Engineer: The target is an EfeO-type cupredoxin-like domain-containing protein from Candidatus Collierbacteria.

Target sequence: MIKRIILTSIVSLILAGCTPQAPSIATPGLPETGAVAGQPTQSQFSIKMAGYAYFPDSLTVSPSTTISITNDDFVFHTITSDDGEFDSGKVQPGIPGSVTAPNRSGRFPYHCISHQDMKGVIIVE

Starting nanobody, numbered sequentially along the chain: QVQLQQSGGGLVQAGGSLRLSCAASGRFPELRSFGWFRQAPGKEREFVGGIDRIYDFTTYADSVRGRFTISRDDAKATVYLQMNSLKPEDTAVYYCATKPYRRGGRPRRPPTIWGQGTQVTVSS

The two are predicted to dock like this:
């Protein structure tokens, strides 16, 4: 007696809740991302602070690029340029920050104001 | 393997005080910083405060600054959260956390180690 076991397509349909939500065809003038007004623009560039270090610790961007910052440590950190070109201010644990890269080409080393061994560089090209 | 065991907590009247404990098992000298976080019902987990054991430096969220104090006892491998002038809005599950710290070599993103959580309830 050959049992015809049809693998239940119903189990595959249960996974439909794990698929990315596909919005309806967008109408003119509606934001497709669902972004809330007043939230920071999602940057293509980010720096994560963790273990008293920057990840990445060298980042190359275009002039005037906005760089998002996250702090995965348990004390505040900063991204403060060595020569005064930019300063994130205190970035508290769990609260996103940002900096804007200079509007000129160059190499811009930075540090944390509280932690002398925390160093990185933003390269503008 | 490091584990964090939390203790303390419970029910307290508004204006009261409580002290939470976070005891590390194993490798305490390799743990540089500890954090305290909390999560109220229906809210995201938020940072409360942290301590850097090397510089004895503390950081506090604005909502708790002046009321909460983080301290440590290295002999007991324990970090404390002293909570004074408690308010109903301090009601939450409190978590301690730490990260391994590596000296030398290229930095690597360390994993976070969490305690099991401790309920604090502040009644009005």
């Amino acid at each position: 007696m050959i049992k015809r076991i049809i693998l239940t397509s119903i189990v595959s349909l249960i996974l439909a809740g794990c698929t990315p939500q596909a919005p309806s065809i967008a109408t003119p003038g509606l934001p497709e991302t669902g972004a809330v007004a007043g939230q920071p623009t999602q940057s293509q560039f980010s720096i994560k602070m963790a273990g008293y270090a920057y990840f990445p610790d060298s980042l190359t961007v275009s002039p005037s690029t906005t760089i998002s910052i996250t702090n995965d440590d348990f004390v505040f950190h900063t991204i403060t340029s060595d020569d005064g070109e930019f300063d994130s201010g205190k970035v508290q644990p769990g609260i996103p920050g940002s900096v804007t890269a200079p509007n000129r080409s160059g190499r811009f080393p930075y540090h944390c104001i509280s932690h002398q061994d925390m160093k990185g560089v933003i390269i503008v090209e | 393997q490091v584990q964090l065991q939390q203790s303390g907590g419970g029910l307290v009247q508004a204006g009261g005080s409580l002290r939470l404990s976070c005891a590390a098992s194993g490798r305490f000298p390799e743990l540089r910083s500890f954090g305290w976080f909390r999560q109220a019902p229906g809210k995201e987990r938020e940072f409360v405060g942290g301590i850097d054991r090397i510089y004895d430096f503390t950081t506090y969220a604005d909502s708790v600054r002046g009321r909460f104090t983080i301290s440590r006892d290295d002999a007991k491998a324990t970090v404390y959260l002293q909570m004074n002038s408690l308010k109903p809005e301090d009601t939450a599950v409190y978590y301690c956390a730490t990260k391994p710290y590596r000296r030398g070599g290229r930095p690597r993103r360390p994993p976070t180690i969490w305690g099991q959580g401790t309920q604090v309830t502040v009644s009005s």

Analyst: The structures and binding effects here, however plausible, are computed rather than measured.

Engineer: Would T59->W/Y101->N be a step backward for this binder?

Analyst: Yes, predicted binding worsens sharply. In CDR2, T59 rests against target V75 and F76 and hydrogen-bonds to the F76 backbone, while CDR3's Y101 grazes target G51. The variant has no reliable placement. Tryptophan may be too bulky for threonine's spot, though either change could be responsible.

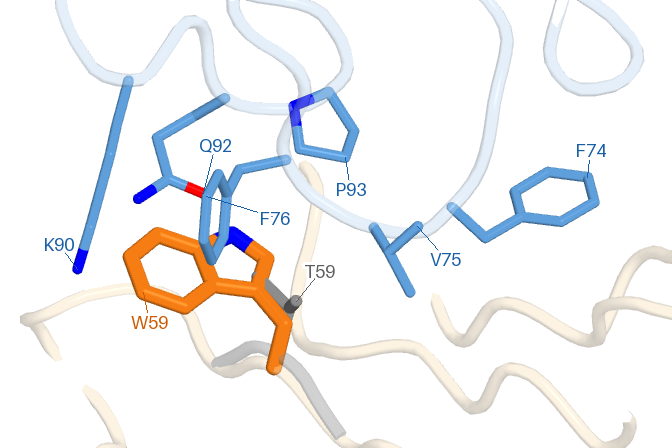
T59->W near target V75, F76 and P93, overlaid on the earlier pose, with the old side chain gray, the new one orange and target residues blue. Only one of the repeated predictions is pictured each time, with dashes for its possible hydrogen bonds; the discussion ignores those that don't recur across predictions.

Engineer: Does G50->S/R106->K bind more tightly than the working design, still our starting sequence?

Analyst: No, it is predicted to bind far less tightly. CDR2's G50 lies just beside target F74 and V75, and CDR3's R106 forms a salt bridge with target D57. No convincing complex emerges. Serine may crowd the interface, or lysine may keep arginine's charge without matching its geometry.

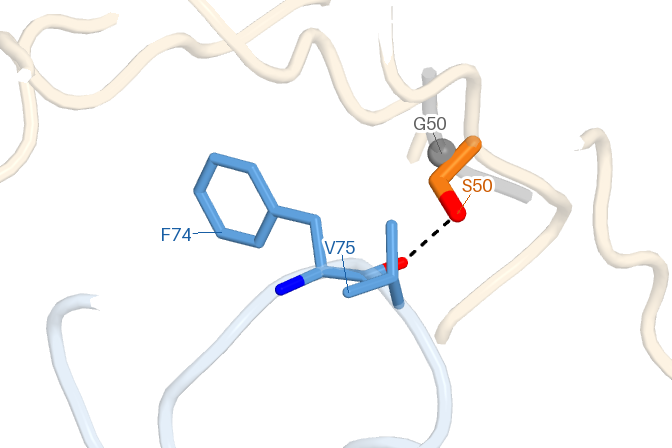
G50->S beside target F74 and V75.

Engineer: Give me a call on R106->H/R108->I: keep, cut, or indifferent?

Analyst: Cut; predicted binding worsens. Shorter and mostly neutral, histidine loses the salt bridge to target D57, a plausible cost. At CDR3 position 108, isoleucine only skims target F55, as arginine does. Binder K99 and R109 also lose their polar links to target D72.

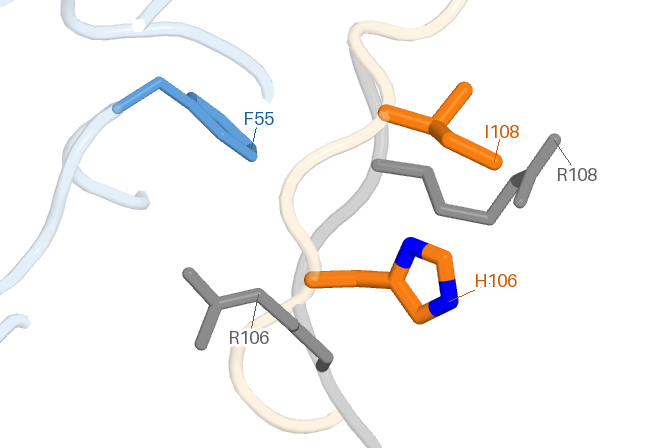
R106->H/R108->I near target F55, with the old binder overlaid on the new pose.

Engineer: Would F57->Y/R108->S set the binder back?

Analyst: No, in the prediction it is more like standing still, so the working design stays. In CDR2, tyrosine keeps phenylalanine's contacts with target V75 and F76 and adds a hydrogen bond to target H115. Serine still just brushes target F55. Binder K99 loses its hydrogen bond to the target D72 backbone, perhaps offsetting the gain.

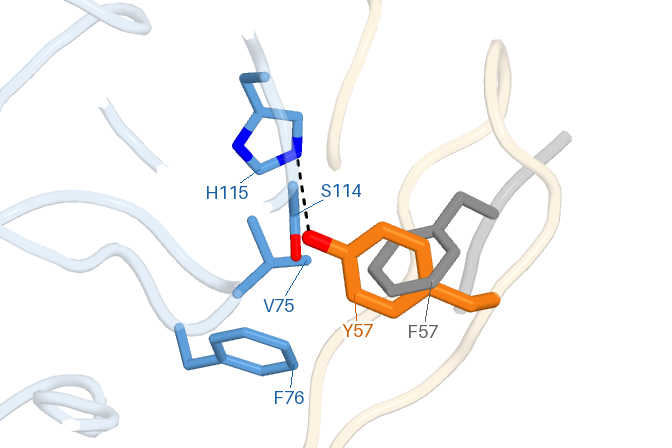
F57->Y among target V75, F76 and H115.

Engineer: Is F34->L/K99->F a tighter binder than the working design?

Analyst: No, it is expected to be far weaker. CDR1's F34 hardly meets target F74, but CDR3's K99 lies against it and bonds to the target D72 backbone. The variant finds no dependable pose. A rigid ring may fit poorly in lysine's place, or leucine may disturb the binder's own packing.

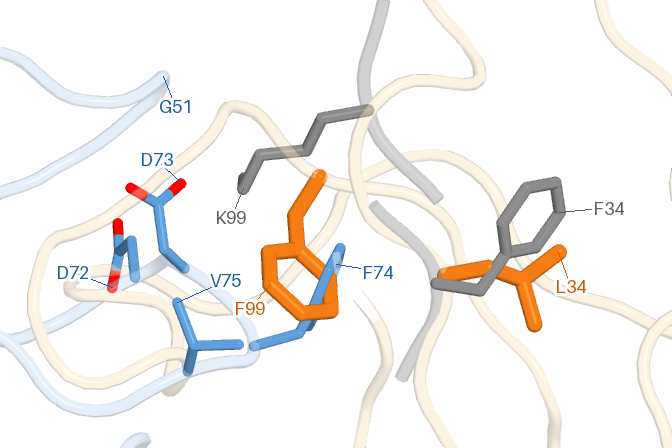
F34->L/K99->F near target D72 and F74, overlaid on the earlier pose.

Engineer: What's your call on S33->V/P110->E?

Analyst: Cut; computed binding falls steeply. CDR1's S33 touches target Y52, and CDR3's P110 covers target A50 and G51. The variant's placement is too uncertain to show new contacts. Valine removes a hydroxyl, while glutamate brings charge to a small nonpolar patch and may loosen the loop.

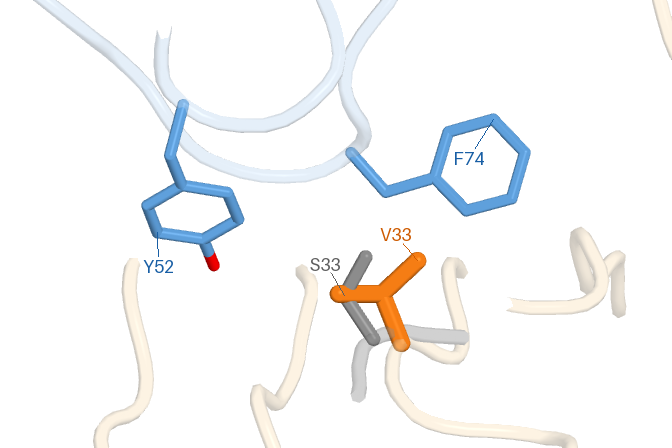
S33->V beside target Y52 and F74.

Engineer: Would Y55->T/F57->L be a step backward?

Analyst: No, a predicted step forward, and it becomes the working design. In CDR2, threonine retains little of tyrosine's contact with target H115, while leucine still covers target V75 and F76, so that patch apparently needs no aromatic partner. Binder S33 gains contact with target F74, and binder R109 loses its salt bridge to target D72. Smaller side chains may seat better, but the contacts don't clearly explain the gain.

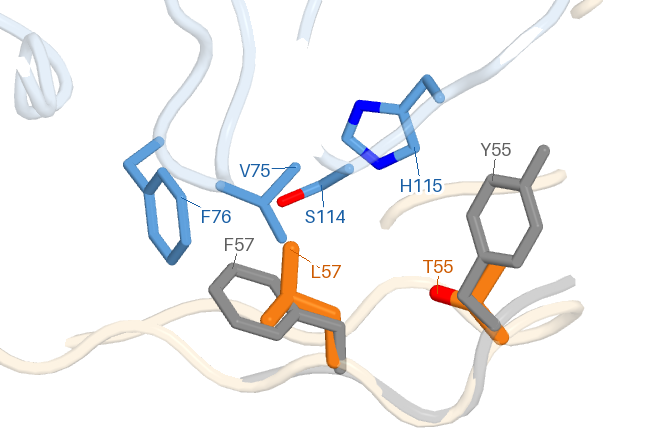
Y55->T/F57->L near target V75, F76 and H115, with the old binder overlaid on the new pose.

Engineer: Does P107->I/R108->E bind more tightly than that design?

Analyst: Yes, far more tightly in the model, so both CDR3 changes carry forward. Isoleucine touches target F55 less than proline does, but the pose shifts, and E108 settles against target K48 and F55, hydrogen-bonding to K48 through its backbone. Binder R106 gains contact with target F55 and a bond to the target Y54 backbone, although binder D52 loses its bond to target Y52. Removing proline may let the loop fit these strands, and glutamate should suit a neighboring lysine better than arginine does.

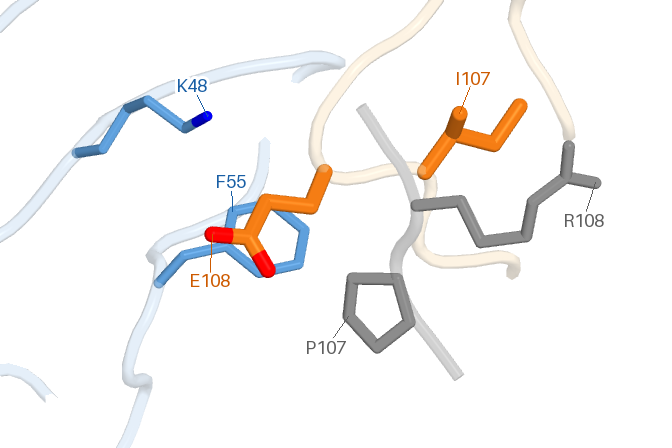
P107->I/R108->E beside target K48 and F55, with the old binder overlaid on the new pose.

Engineer: Keep, cut, or indifferent on K99->D/E108->V?

Analyst: Cut; modelled binding weakens. Aspartate still touches target F74, but loses lysine's bond to the target D72 backbone and sits near the like charge of target D73. Valine gives up glutamate's hold on target K48 and F55, and binder R106 loses its bond to target Y54. Both changes plausibly hurt.

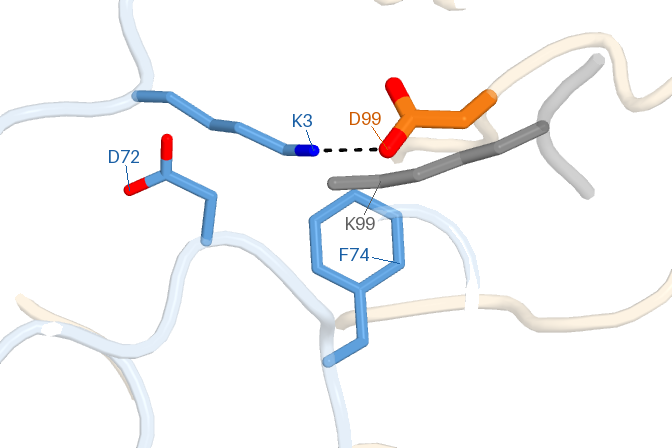
K99->D near target D72 and F74.

Engineer: Would S33->V/I51->V lose ground?

Analyst: Yes, predicted binding worsens. V33 contacts target Y52 and F74 just as serine does, and CDR2 position 51 remains marginal to target F74 and V75. Elsewhere, binder D52 regains its bond to target Y52, but binder E108 loses its bond to target K48. The local contacts leave the decline unexplained.

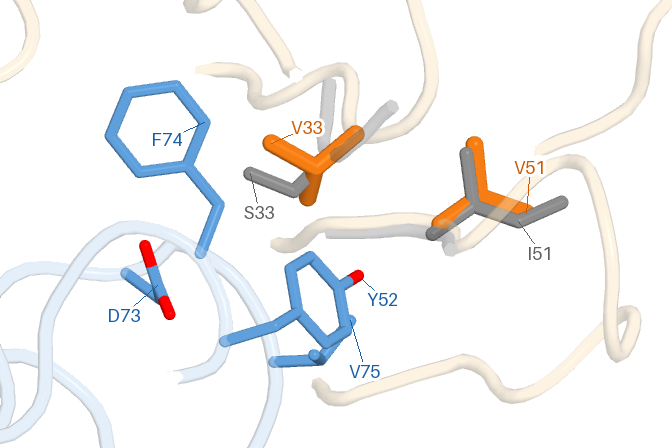
S33->V/I51->V near target Y52, F74 and V75.

Engineer: Does P29->A/S33->T bind more tightly than the working design?

Analyst: Yes, the prediction is tighter, and this becomes the working design. CDR1 position 29 makes no lasting target contact either way. T33 keeps serine's contacts and adds hydrogen bonds to target Y52 and the target F74 backbone. Threonine is branched like valine but has a hydroxyl, which may be why it suits this spot, though A29's share is not separated.

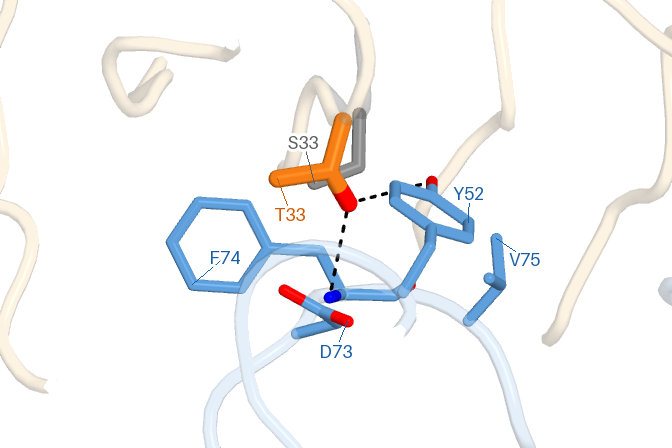
S33->T beside target Y52 and F74, with the old binder overlaid on the new pose.

Engineer: Give me a call on T58->K/T59->M.

Analyst: Cut; predicted binding is much worse. In CDR2, K58 loses threonine's faint contact with target F76. M59 still meets target V75, F76 and P93, but the bond to the F76 backbone disappears. The pose moves and binder T33 loses its hydrogen bonds. Together with the tryptophan round, this suggests position 59 favors a small hydroxyl-bearing side chain.

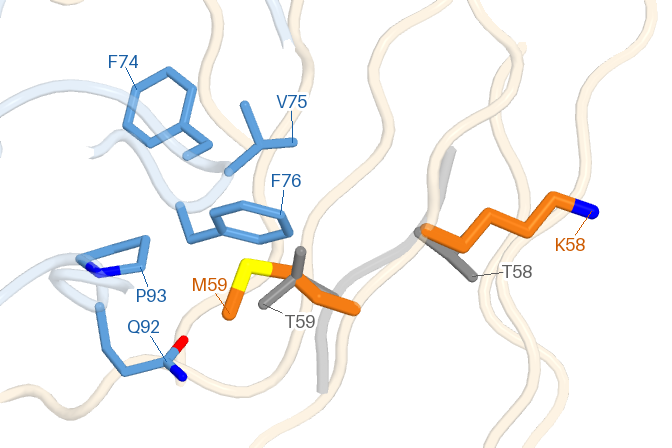
T58->K/T59->M near target V75, F76 and P93, with the old binder overlaid on the new pose.

Engineer: Would R32->F/T98->P be a step backward?

Analyst: Yes, a large one in the prediction. CDR1's R32 leans on target Y52, while T98, at the base of CDR3, scarcely reaches target F74. The variant has no trustworthy pose. Proline may distort the strand leading into the loop, or phenylalanine may be a poor substitute for flexible arginine.

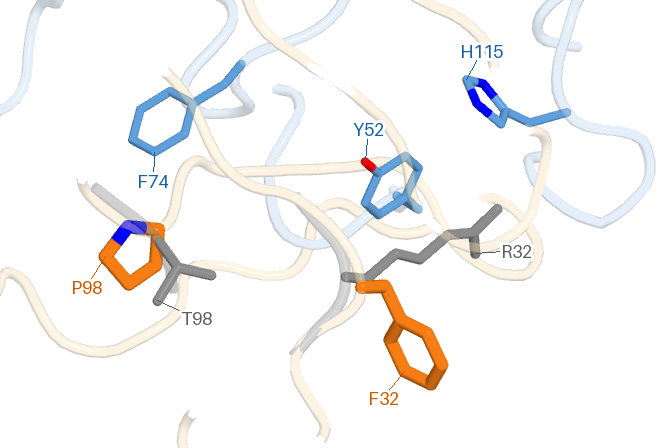
R32->F/T98->P near target Y52 and F74, overlaid on the earlier pose.

Engineer: Does I107->P/E108->R tighten binding relative to the working design?

Analyst: No, computed binding is far weaker. Restoring the original pair puts proline back on target F55, but arginine loses glutamate's contact and backbone bond with target K48. Binder T33's hydrogen bonds vanish too. This supports the value of I107 and E108 together without telling them apart.

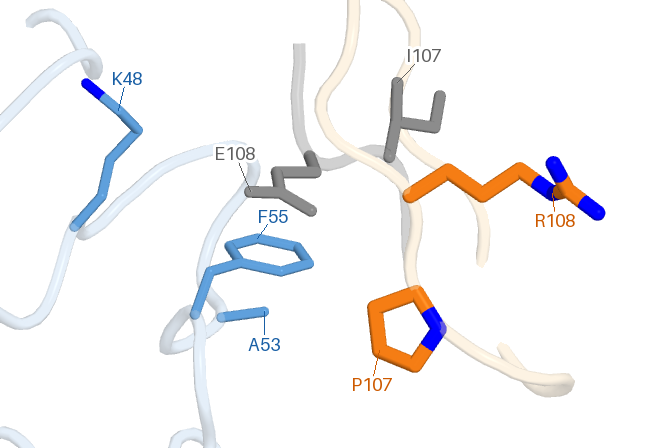
I107->P/E108->R near target K48 and F55.

Engineer: And Y101->K/I107->F: keep, cut, or indifferent?

Analyst: Cut; expected binding drops heavily. Y101 now lies against target G51 and Y52, and lysine holds neither, perhaps for lack of a broad, flat ring. Phenylalanine at 107 only grazes target F55, so its bulk adds little. The binder shifts, again losing T33's hydrogen bonds.

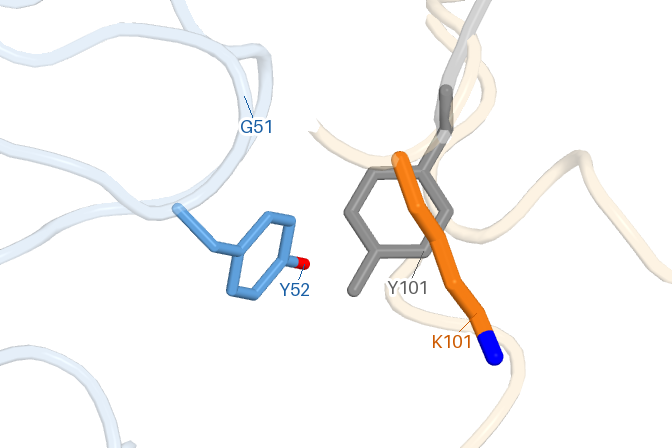
Y101->K near target G51 and Y52.

Engineer: Would T33->V/R109->E set the binder back?

Analyst: Yes, predicted binding worsens greatly. Valine keeps the contacts with target Y52 and F74 but cannot make threonine's hydrogen bonds. In CDR3, E109 turns arginine's repulsion with target K48 into a salt bridge, yet approaches the like charge of target D72. The missing hydroxyl is a plausible cause, and the charge reversal may just exchange one repulsion for another.

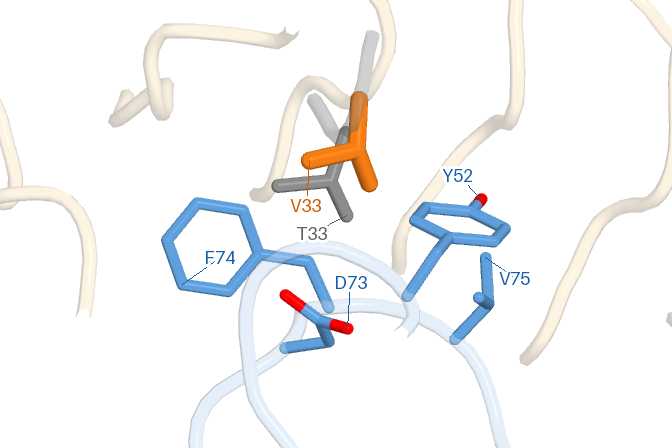
T33->V beside target Y52 and F74.

Engineer: Which design comes out best overall?

Analyst: The one carrying P29->A/S33->T/Y55->T/F57->L/P107->I/R108->E. It is predicted to bind far better than the start, with a confidently modelled interface.

Final sequence: QVQLQQSGGGLVQAGGSLRLSCAASGRFAELRTFGWFRQAPGKEREFVGGIDRITDLTTYADSVRGRFTISRDDAKATVYLQMNSLKPEDTAVYYCATKPYRRGGRIERPPTIWGQGTQVTVSS

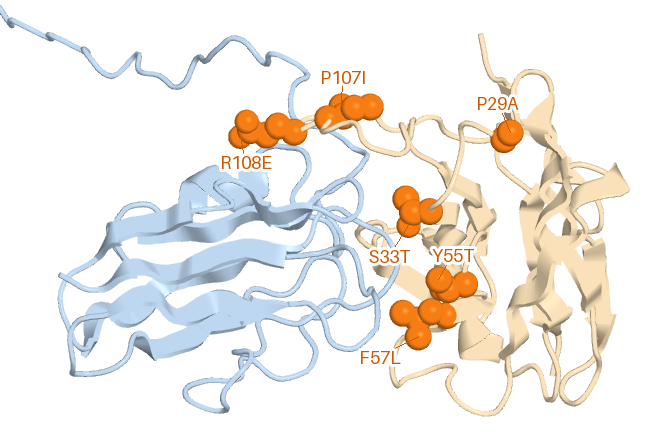
The whole final complex, with the target pale blue, the binder pale orange and side chains that differ from the start shown as orange spheres.

Engineer: What does this target want from a binder?

Analyst: The predictions favor close packing around its exposed aromatic residues, backed by hydrogen bonds. Target F74 is surrounded by binder T33, A97, K99 and the framework's F37 and F47. Target Y52 takes binder R32, D52 and the ring of Y101, with threonine at 33 bonding to both Y52 and the F74 backbone. Target V75 and F76 suit a hydrophobic side chain such as leucine at binder position 57, and a threonine at 59 that bonds to the F76 backbone.

Along the target's strands, the predictions favor binder R106, reaching target D57 and the Y54 backbone, and the binder's I107 and E108 pair, with glutamate against target K48 and F55.

Since changes come in pairs, individual blame remains an inference. With that caution, the predictions argue against valine at binder position 33, bulk at 59, replacing K99, Y101 or R106, restoring proline and arginine at 107 and 108, and placing acidic side chains near target D72 and D73.